Interviewer: The target is a GUN4-like domain-containing protein from Cyanobacteriota.

Its sequence is: MPVLASNPHSGLEESLNELSLLLNEEDWEEADRLTAALLLDAIAQSQHAMRLQGASPRQRPYLTTEAVAALPCQLIQAIDDRWQRASGGHFGFSTQLQIYANLLETVDFDPHLNNWSTPHPFFEDVGWLMLVALRPIGFLRFYNWLEFDLDAPKGHLPALWYWKIPRLESLQMGGFLTGQGGCFGDLARLDAMMLRLSRCHQIGG

The starting minibinder is: SEQLDRLADGFAKIMEENEGAGIEELEPIMEQARPLLEEFAKLSPKEQHEVFAKVLDRTGPYDLFRLFYMVVDLFWDEMAQ

Folding the sequences together gives this model.
């Protein structure tokens, strides 16, 4: 019996409080799942609802390149603040953005390349890649194999927003039938998210 | 370990026997691999990762390893029901 059901922000505030509780309990995997759900809900409410008026509902929307570009900055900042506080700066979107921005400034790499001989340095630094003989290759792990604890690499989480894609889309990227992310990843989506994070940071949210 | 090597050998053999398989063949291949998949599912995540690395070493990095990924992914989807 939610007390805040009549408040226009009651659902979001309640979910953000749940996120804080999960993070404070160090339930990193459930916090990551809730984070992905919050992002998808924000997009579904603003764009997806208008598409559904004249057609069958899509089974499962995902954060396309276009969708991440439209994510509300206030939501991103609210989520990131909670991840930052709970992890002492180890996790969160702003940590990931700092890693990505540092790579753009200090490393000469092809942002469109992630393969066996040339792993993408952002995926490598945040620990998203398969390891062979303790060396990363340009191939994403299954989501279930990410490290849901503070021993994980800096910037490792949140991650599910990147892994949660439809099965057919995942397969077309050389990847997973479950829709738990692509094998080589979708670098355009990564770049779009980093650009959105950067713009939200510039607004000074 | 000997358990992880036996699993990797078994997976690699099944993938080699099914070279060129498409999406429509994944369920039969999963059924062929089911005894290995059930043993694999009981391993820790670190051990599962090591089996994947061992399979990669045996199959090489492309079509056969991708087939293995897709078979394991299909099995995870079944278990999540």
């Amino acid at each position: 019996m939610p007390v805040l059901a009549s408040n226009p922000h009651s659902g979001l505030e309640e979910s953000l409080n749940e996120l804080s509780l999960l993070l404070n309990e160090e339930d990193w995997e459930e916090a990551d799942r809730l984070t992905a759900a919050l992002l998808l809900d924000a997009i579904a409410q603003s764009q997806h609802a208008m598409r559904l008026q004249g057609a069958s509902p899509r089974q499962r929307p995902y954060l396309t390149t276009e969708a991440v570009a439209a994510l509300p900055c206030q939501l991103i900042q609210a989520i990131d603040d909670r991840w930052q506080r709970a992890s002492g700066g180890h996790f969160g979107f702003s940590t990931q953005l700092q890693i990505y921005a540092n790579l753009l400034e200090t490393v000469d790499f092809d942002p469109h390349l992630n393969n066996w001989s040339t792993p993408h340095p952002f995926f490598e630094d945040v620990g998203w890649l398969m390891l062979v003989a303790l060396r990363p290759i340009g191939f994403l792990r299954f989501y279930n194999w990410l490290e849901f604890d503070l021993d994980a690499p800096k910037g490792h989480l949140p991650a599910l927003w990147y892994w949660k894609i439809p099965r057919l889309e995942s397969l077309q990227m050389g990847g997973f039938l479950t829709g738990q992310g692509g094998c080589f990843g979708d670098l355009a989506r990564l770049d779009a998210m980093m650009l959105r994070l950067s713009r939200c940071h510039q607004i000074g949210g | 370990s000997e358990q992880l090597d036996r699993l990797a050998d078994g997976f690699a053999k099944i993938m080699e026997e099914n070279e060129g398989a498409g999406i429509e063949e994944l369920e039969p291949i999963m059924e062929q691999a089911r005894p290995l998949l059930e043993e694999f599912a009981k391993l820790s995540p670190k051990e599962q990762h090591e089996v994947f690395a061992k399979v990669l070493d045996r199959t090489g990095p492309y079509d056969l390893f991708r087939l293995f990924y897709m078979v394991v992914d299909l099995f995870w989807d079944e278990m999540a029901q």

Designer: All structures and binding changes here are computed by a model, not measured.

Interviewer: What happens with Gln48Val and Tyr69His in the binder?

Designer: The pair is predicted to be harmful. Gln48, in helix 3, lies against target Trp145 and hydrogen-bonds to it, whereas Tyr69, in helix 4, has no steady partner. Valine's side chain cannot make that bond, which may matter, but the mutant cannot be placed reliably.

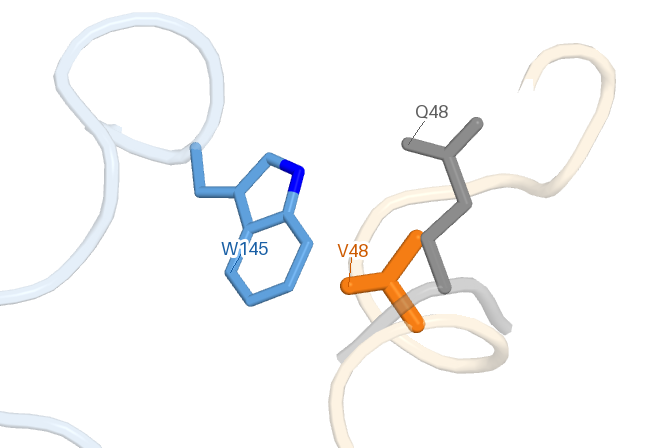
Gln48Val is overlaid on the parent's pose near target Trp145, with the old side chain gray, the new one orange and the target blue. Throughout, dashed lines are the polar contacts of just the one model drawn; some don't hold up in repeat predictions, and the text doesn't count them.

Interviewer: What about Tyr69Leu with Asp73Trp, both in helix 4?

Designer: Predicted affinity is about the same. Neither original residue has a steady contact. In a different pose, Leu69 meets target Phe139, while Trp73 rests on target Phe142 and Trp163 and hydrogen-bonds to Ser170. These contacts bring no net advantage, so the starting design remains the parent.

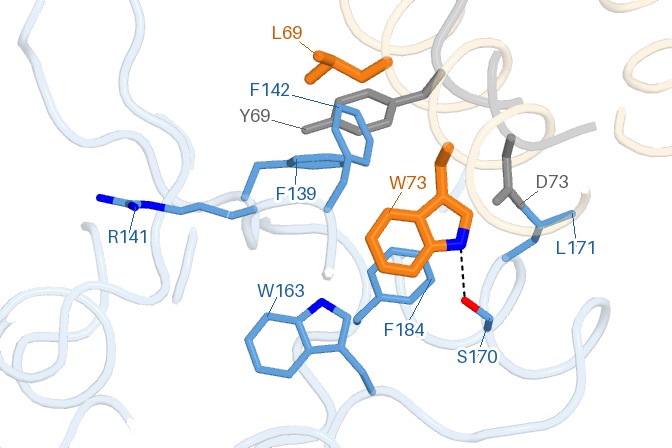
Asp73Trp and Tyr69Leu appear with target Phe139, Phe142, Trp163 and Ser170.

Interviewer: And Gln48Glu with Trp76Val?

Designer: That mutant comes out behind in the prediction, with an uncertain pose. Glutamate keeps glutamine's shape but puts a charge beside target Trp145, which may suit a neutral amide better. Binder Trp76, in helix 4, has no steady contact, though shrinking it could also contribute.

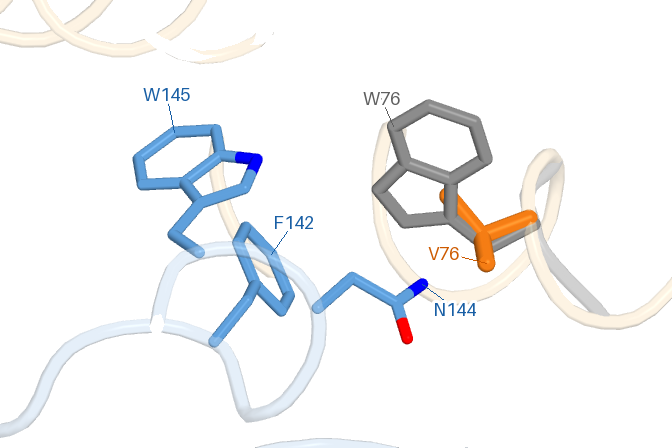
Trp76Val is overlaid on the parent's pose near target Phe142, Asn144 and Trp145.

Interviewer: How do Gln48Trp and Ala53Leu fare in helix 3?

Designer: The modelled interaction gets weaker. A bulky ring replaces the amide bonded to target Trp145, and leucine enlarges a residue that only grazes target Leu131 and Val132. Crowding is plausible, but there is no dependable pose to show it.

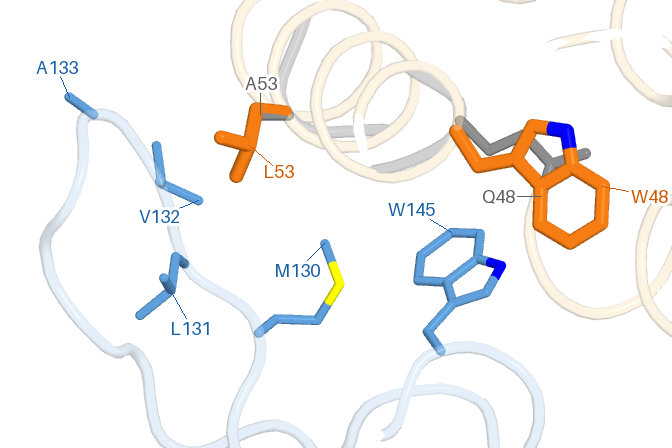
Gln48Trp and Ala53Leu are overlaid on the parent's pose beside target Leu131, Val132 and Trp145.

Interviewer: What do Ile29Leu and His49Lys do?

Designer: They are predicted to diminish binding. Ile29, in helix 2, has no regular partner. His49, in helix 3, touches target Met130, Leu131, Arg141 and Trp145 and hydrogen-bonds to the Leu131 backbone. Lysine's positive charge might sit poorly near that arginine, although its placement is unresolved.

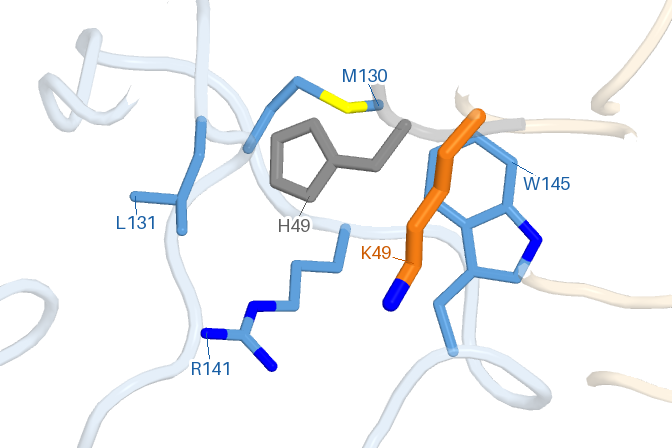
His49Lys is shown with target Met130, Leu131, Arg141 and Trp145.

Interviewer: Suppose Leu56Met, Tyr69Phe and Trp76Tyr come together?

Designer: Predicted affinity is lower, so the parent stays. Of the three original residues, only Leu56, in helix 3, has a steady contact, with target Val132. The substitutions are conservative and no clear pose emerges, so the contacts do not explain the loss.

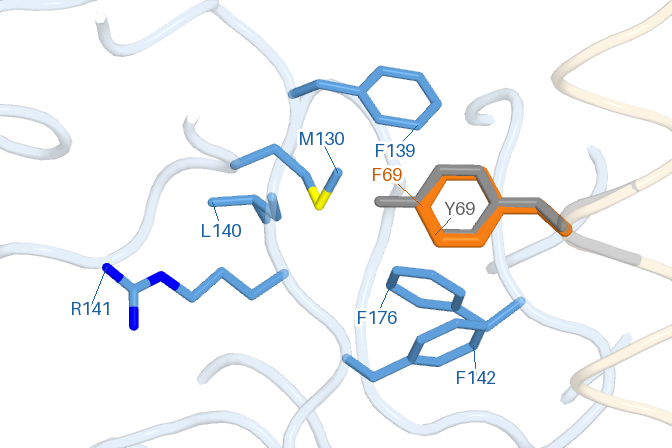
Tyr69Phe is overlaid on the parent's pose among target Met130, Phe139, Leu140 and Phe142.

Interviewer: What about Ala53Glu and Asp77Glu?

Designer: They are predicted to boost binding, and this mutant becomes the parent. Glu53 reaches further than alanine, lying against target Val132 and accepting a hydrogen bond from the Ala133 backbone. In helix 4, Glu77 turns a glancing contact with target Arg167 into a salt bridge. Either could be responsible. The pose also shifts: binder Arg66 and Met70 meet target Phe176, binder Tyr69 meets target Cys183, and binder His49 leaves target Met130.

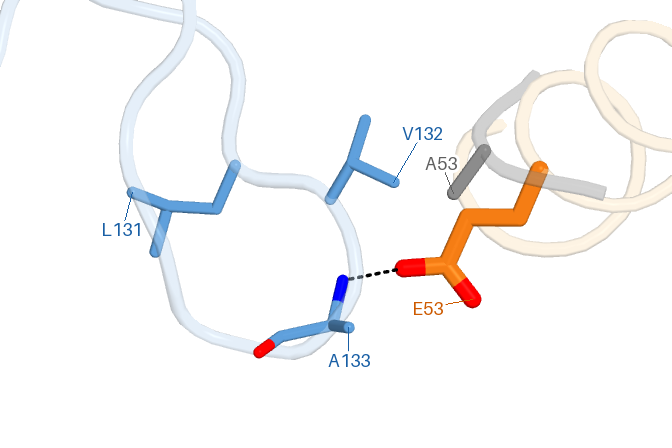
Ala53Glu is shown beside target Leu131, Val132 and Ala133.

Interviewer: How does that parent respond to His49Asn and Trp76Phe?

Designer: The modelled interaction gets much weaker. In the parent, His49 bonds to the backbone of target Leu131 and touches Trp145, while binder Trp76 now lies against target Phe142 and Asn144. Both replacements are smaller, but without a trustworthy pose or separate mutants, neither can take the blame.

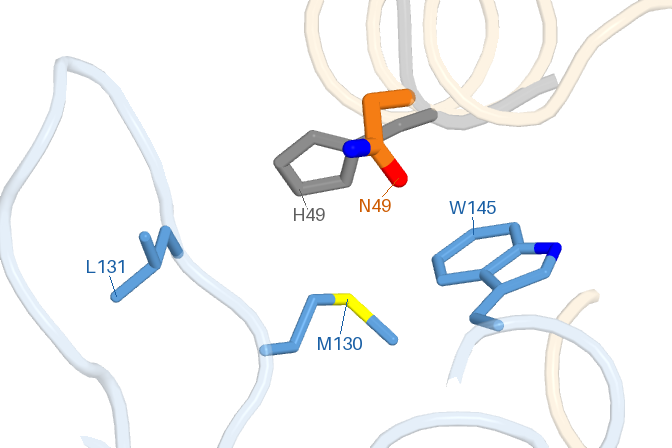
His49Asn is overlaid on the parent's pose near target Met130, Leu131 and Trp145.

Interviewer: And to Ile23Tyr with Asp73Glu?

Designer: This pair comes out behind in the prediction. Ile23, in helix 2, nestles against target Leu168 and Leu171. Binder Asp73 touches target Phe142 and forms a salt bridge with Arg167. Longer side chains may fit these spots less well, even with the charge preserved, though the new geometry is uncertain.

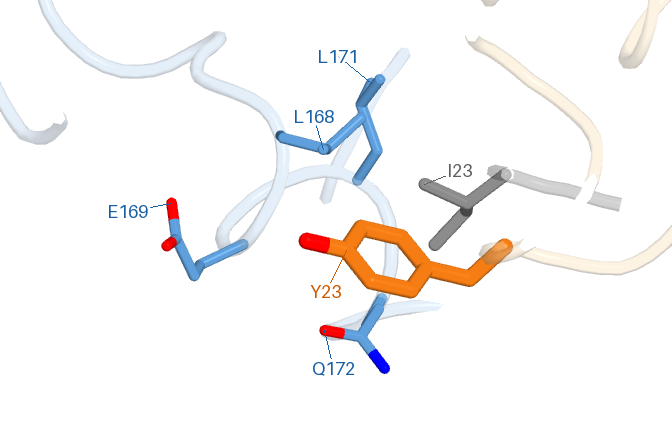
Ile23Tyr appears beside target Leu168, Glu169, Leu171 and Gln172.

Interviewer: What comes of Leu26Gln with Asp73Met?

Designer: Predicted affinity is far lower, and the binder finds no reliable position. Leu26, in helix 2, only brushes target Leu171. Methionine cannot keep Asp73's salt bridge to target Arg167, a plausible cost, but a polar glutamine might also disturb the binder's own packing.

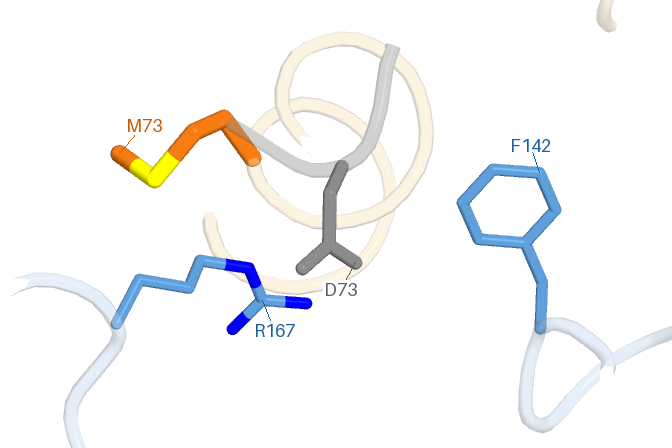
Asp73Met is overlaid on the parent's pose near target Phe142 and Arg167.

Interviewer: How about Pro61Ser, in a loop, with Phe65Tyr, in helix 4?

Designer: The combination is predicted to be helpful and is carried forward. Position 61 has no steady contact before or after. Tyr65 keeps the aromatic contact with target Phe139 and adds Ile137. Elsewhere, binder Leu26 and Leu67 reach target Phe176, and binder Glu27 forms a salt bridge with target Arg167. Broader packing may explain the gain, perhaps aided by a more flexible loop.

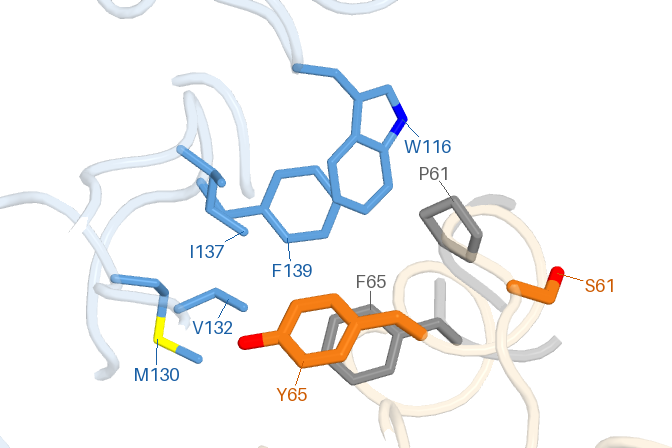
Phe65Tyr and Pro61Ser appear with target Trp116, Ile137 and Phe139.

Interviewer: What happens with Phe52Val and Tyr62Met?

Designer: They are predicted to be very harmful. Phe52, in helix 3, sits among target Met130, Phe142 and Trp145, and binder Tyr62 leans on target Trp116. The mutant's arrangement is unclear, but valine is probably too short to fill that hydrophobic cluster. Two rings disappear together, so their costs cannot be separated.

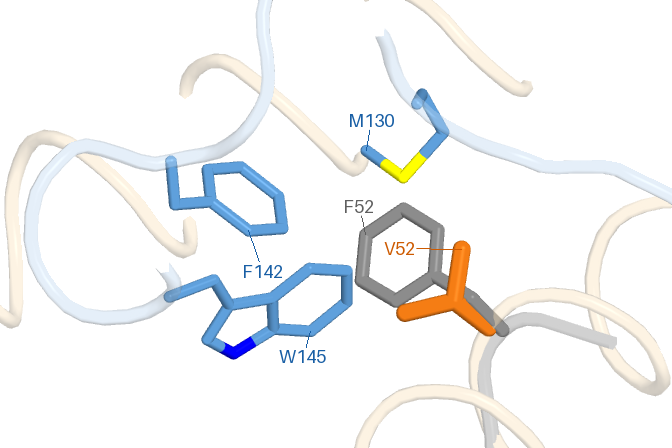
Phe52Val is shown among target Met130, Phe142 and Trp145.

Interviewer: And Leu56Met with Glu77Asp?

Designer: This mutant comes out ahead in the prediction and becomes the parent. Position 56 trades target Val132 for Trp116, whose ring may suit methionine's flexible, sulfur-containing chain. Position 77 returns to aspartate and still touches target Arg167, so glutamate's extra length seems dispensable.

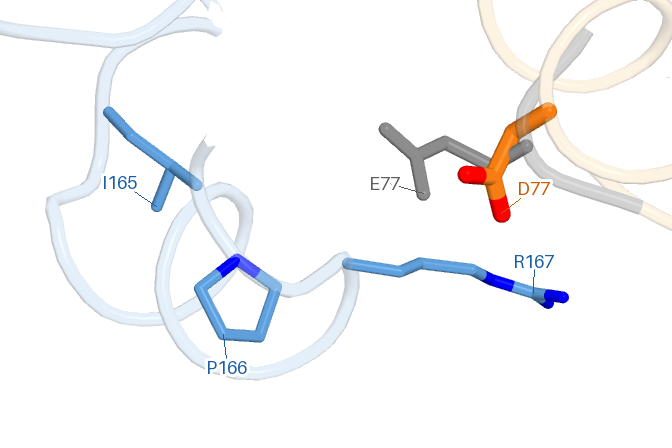
Glu77Asp appears beside target Ile165, Pro166 and Arg167.

Interviewer: What do Tyr65Lys and Asp77Asn do?

Designer: The modelled interaction gets weaker. In this parent, Tyr65 spans target Trp116, Val132, Ile137 and Phe139, whereas lysine retains only Trp116. Neutral Asn77 scarcely reaches target Arg167. Binder Met70 gains target Cys183, but binder Pro45 loses target Trp145. Both reduced hydrophobic packing and lost charge attraction could contribute.

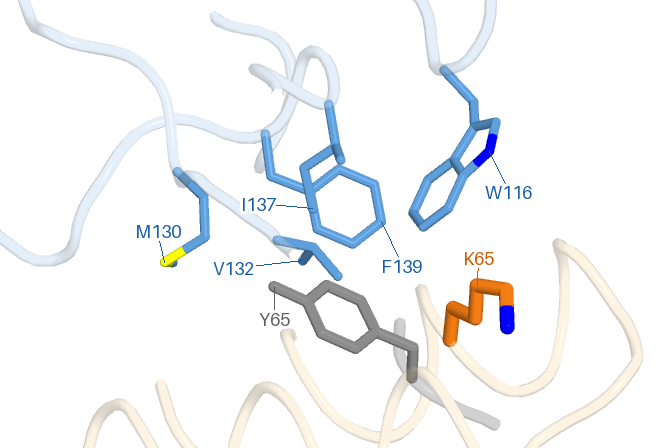
Tyr65Lys is shown with target Trp116, Val132, Ile137 and Phe139.

Interviewer: How does Glu53Met with Val72Phe fare?

Designer: It is predicted to diminish binding sharply. Methionine cannot reproduce the bond from Glu53's carboxylate to the backbone of target Ala133. Binder Val72, in helix 4, already touches target Phe142, so a ring may crowd it. Both explanations are tentative, since the pose is unresolved.

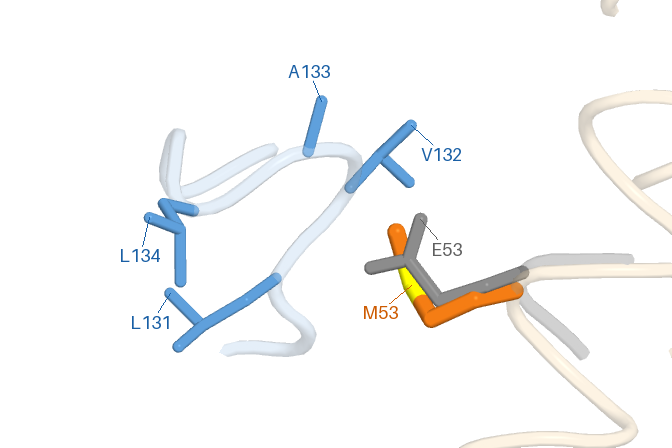
Glu53Met is overlaid on the parent's pose beside target Leu131, Val132, Ala133 and Leu134.

Interviewer: What about His49Asn, Tyr62Ala and Tyr65Val together?

Designer: Predicted affinity is higher, and all three pass into the new parent. Yet each loses contacts: Asn49 keeps target Trp145 but gives up Leu131, Ala62 no longer reaches target Trp116, and Val65 retains only target Ile137.

The pose shifts, however. Binder Arg66 now meets target Trp116 and moves its hydrogen bond from the backbone of target Phe176 to that of Ile137. Binder Met56 switches from target Trp116 to Val132, and binder Tyr69 leaves target Cys183. Smaller side chains may let the helices settle better. His49Asn also belongs to an earlier losing pair, so a group's result is no verdict on each member.

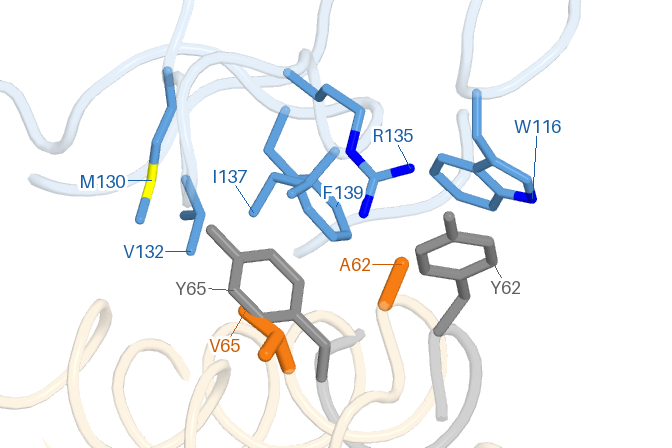
Tyr65Val and Tyr62Ala appear with target Trp116, Val132, Ile137 and Phe139.

Interviewer: And Pro45Trp, Gln48Leu and Asp73Glu?

Designer: That mutant falls far behind in the prediction, with no convincing placement. Pro45 and Gln48, in helix 3, both rest against target Trp145, while binder Asp73 now only skims target Phe142 and Leu177. Leucine removes Gln48's hydrogen-bonding group, a possible cause, though the other substitutions may add to the loss.

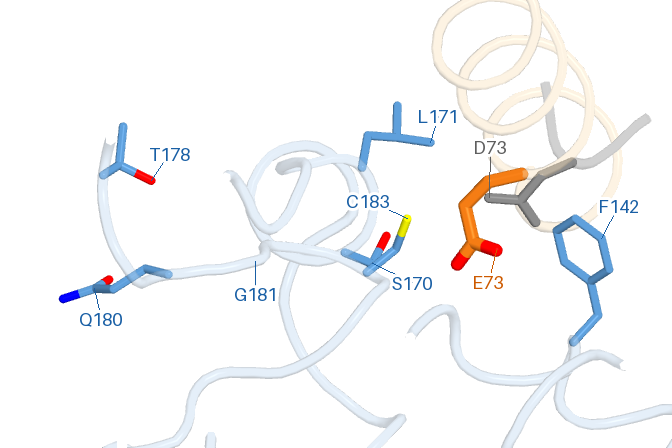
Asp73Glu is shown near target Phe142, Ser170, Leu171 and Cys183.

Interviewer: What does Pro45Trp do alongside Val65Pro?

Designer: The pair is predicted to be harmful. Trp45 keeps target Trp145 and adds Arg141 and Glu147, while binder Pro65 exchanges target Ile137 for Trp116 and Phe139. As the pose shifts, binder Asn49 bonds to the backbone of target Leu131, and binder Met56 regains target Trp116. But binder Arg66 loses target Trp116 and Ile137, including its hydrogen bond. That loss, or proline straining helix 4, may outweigh the additions.

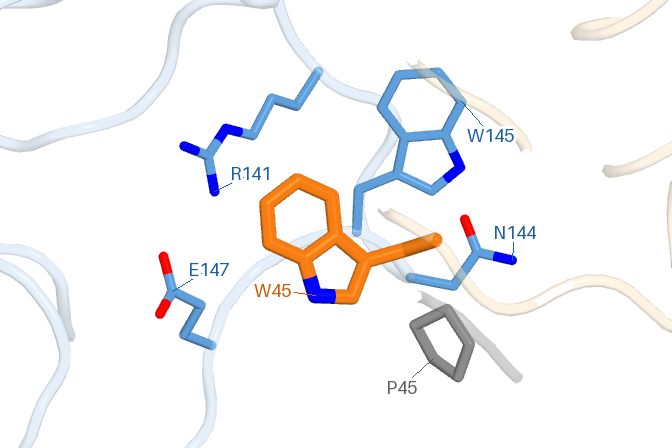
Pro45Trp appears beside target Arg141, Asn144, Trp145 and Glu147.

Interviewer: Which design ranks highest overall?

Designer: It is the parent formed by His49Asn, Tyr62Ala and Tyr65Val, which also carries Ala53Glu, Leu56Met and Pro61Ser. Its predicted affinity is far higher than the starting design's, and its interface is modelled with confidence.

Its sequence is: SEQLDRLADGFAKIMEENEGAGIEELEPIMEQARPLLEEFAKLSPKEQNEVFEKVMDRTGSADLVRLFYMVVDLFWDEMAQ

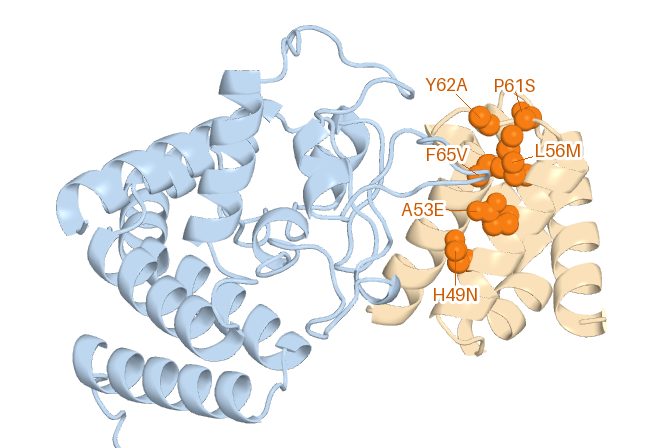
The whole complex shows the target in pale blue and the binder in pale orange, with side chains that differ from the start as orange spheres.

Interviewer: What does this target want from a binder?

Designer: The predictions favor hydrophobic packing, supported by hydrogen bonds to the target's loop backbone. On binder helix 3, Pro45, Gln48 and Asn49 gather around target Trp145, and aromatic Phe52 fills the target's Met130, Phe142 and Trp145 cluster. Binder Glu53 and Met56 cover target Val132, with the glutamate bonding to the Ala133 backbone.

On helix 4, Arg66 and Tyr69 lie against target aromatic rings and bond to the backbones of target Ile137 and Leu140, respectively. Compact Val65 meets target Ile137, Met70 covers target Phe139 and Phe176, Val72 and Trp76 share target Phe142, and acidic Asp77 pairs with target Arg167. From helix 2, aliphatic Ile23 meets target Leu171.

Because the substitutions come in groups, the cautions are inferences. The predictions disfavor replacing Gln48, shrinking Phe52 or Trp76, enlarging Ile23 or Val72, removing the charge at 53 or 77, and placing lysine at 49 or 65 or proline at 65. They favor side chains that fit together over simply adding bulk or contacts.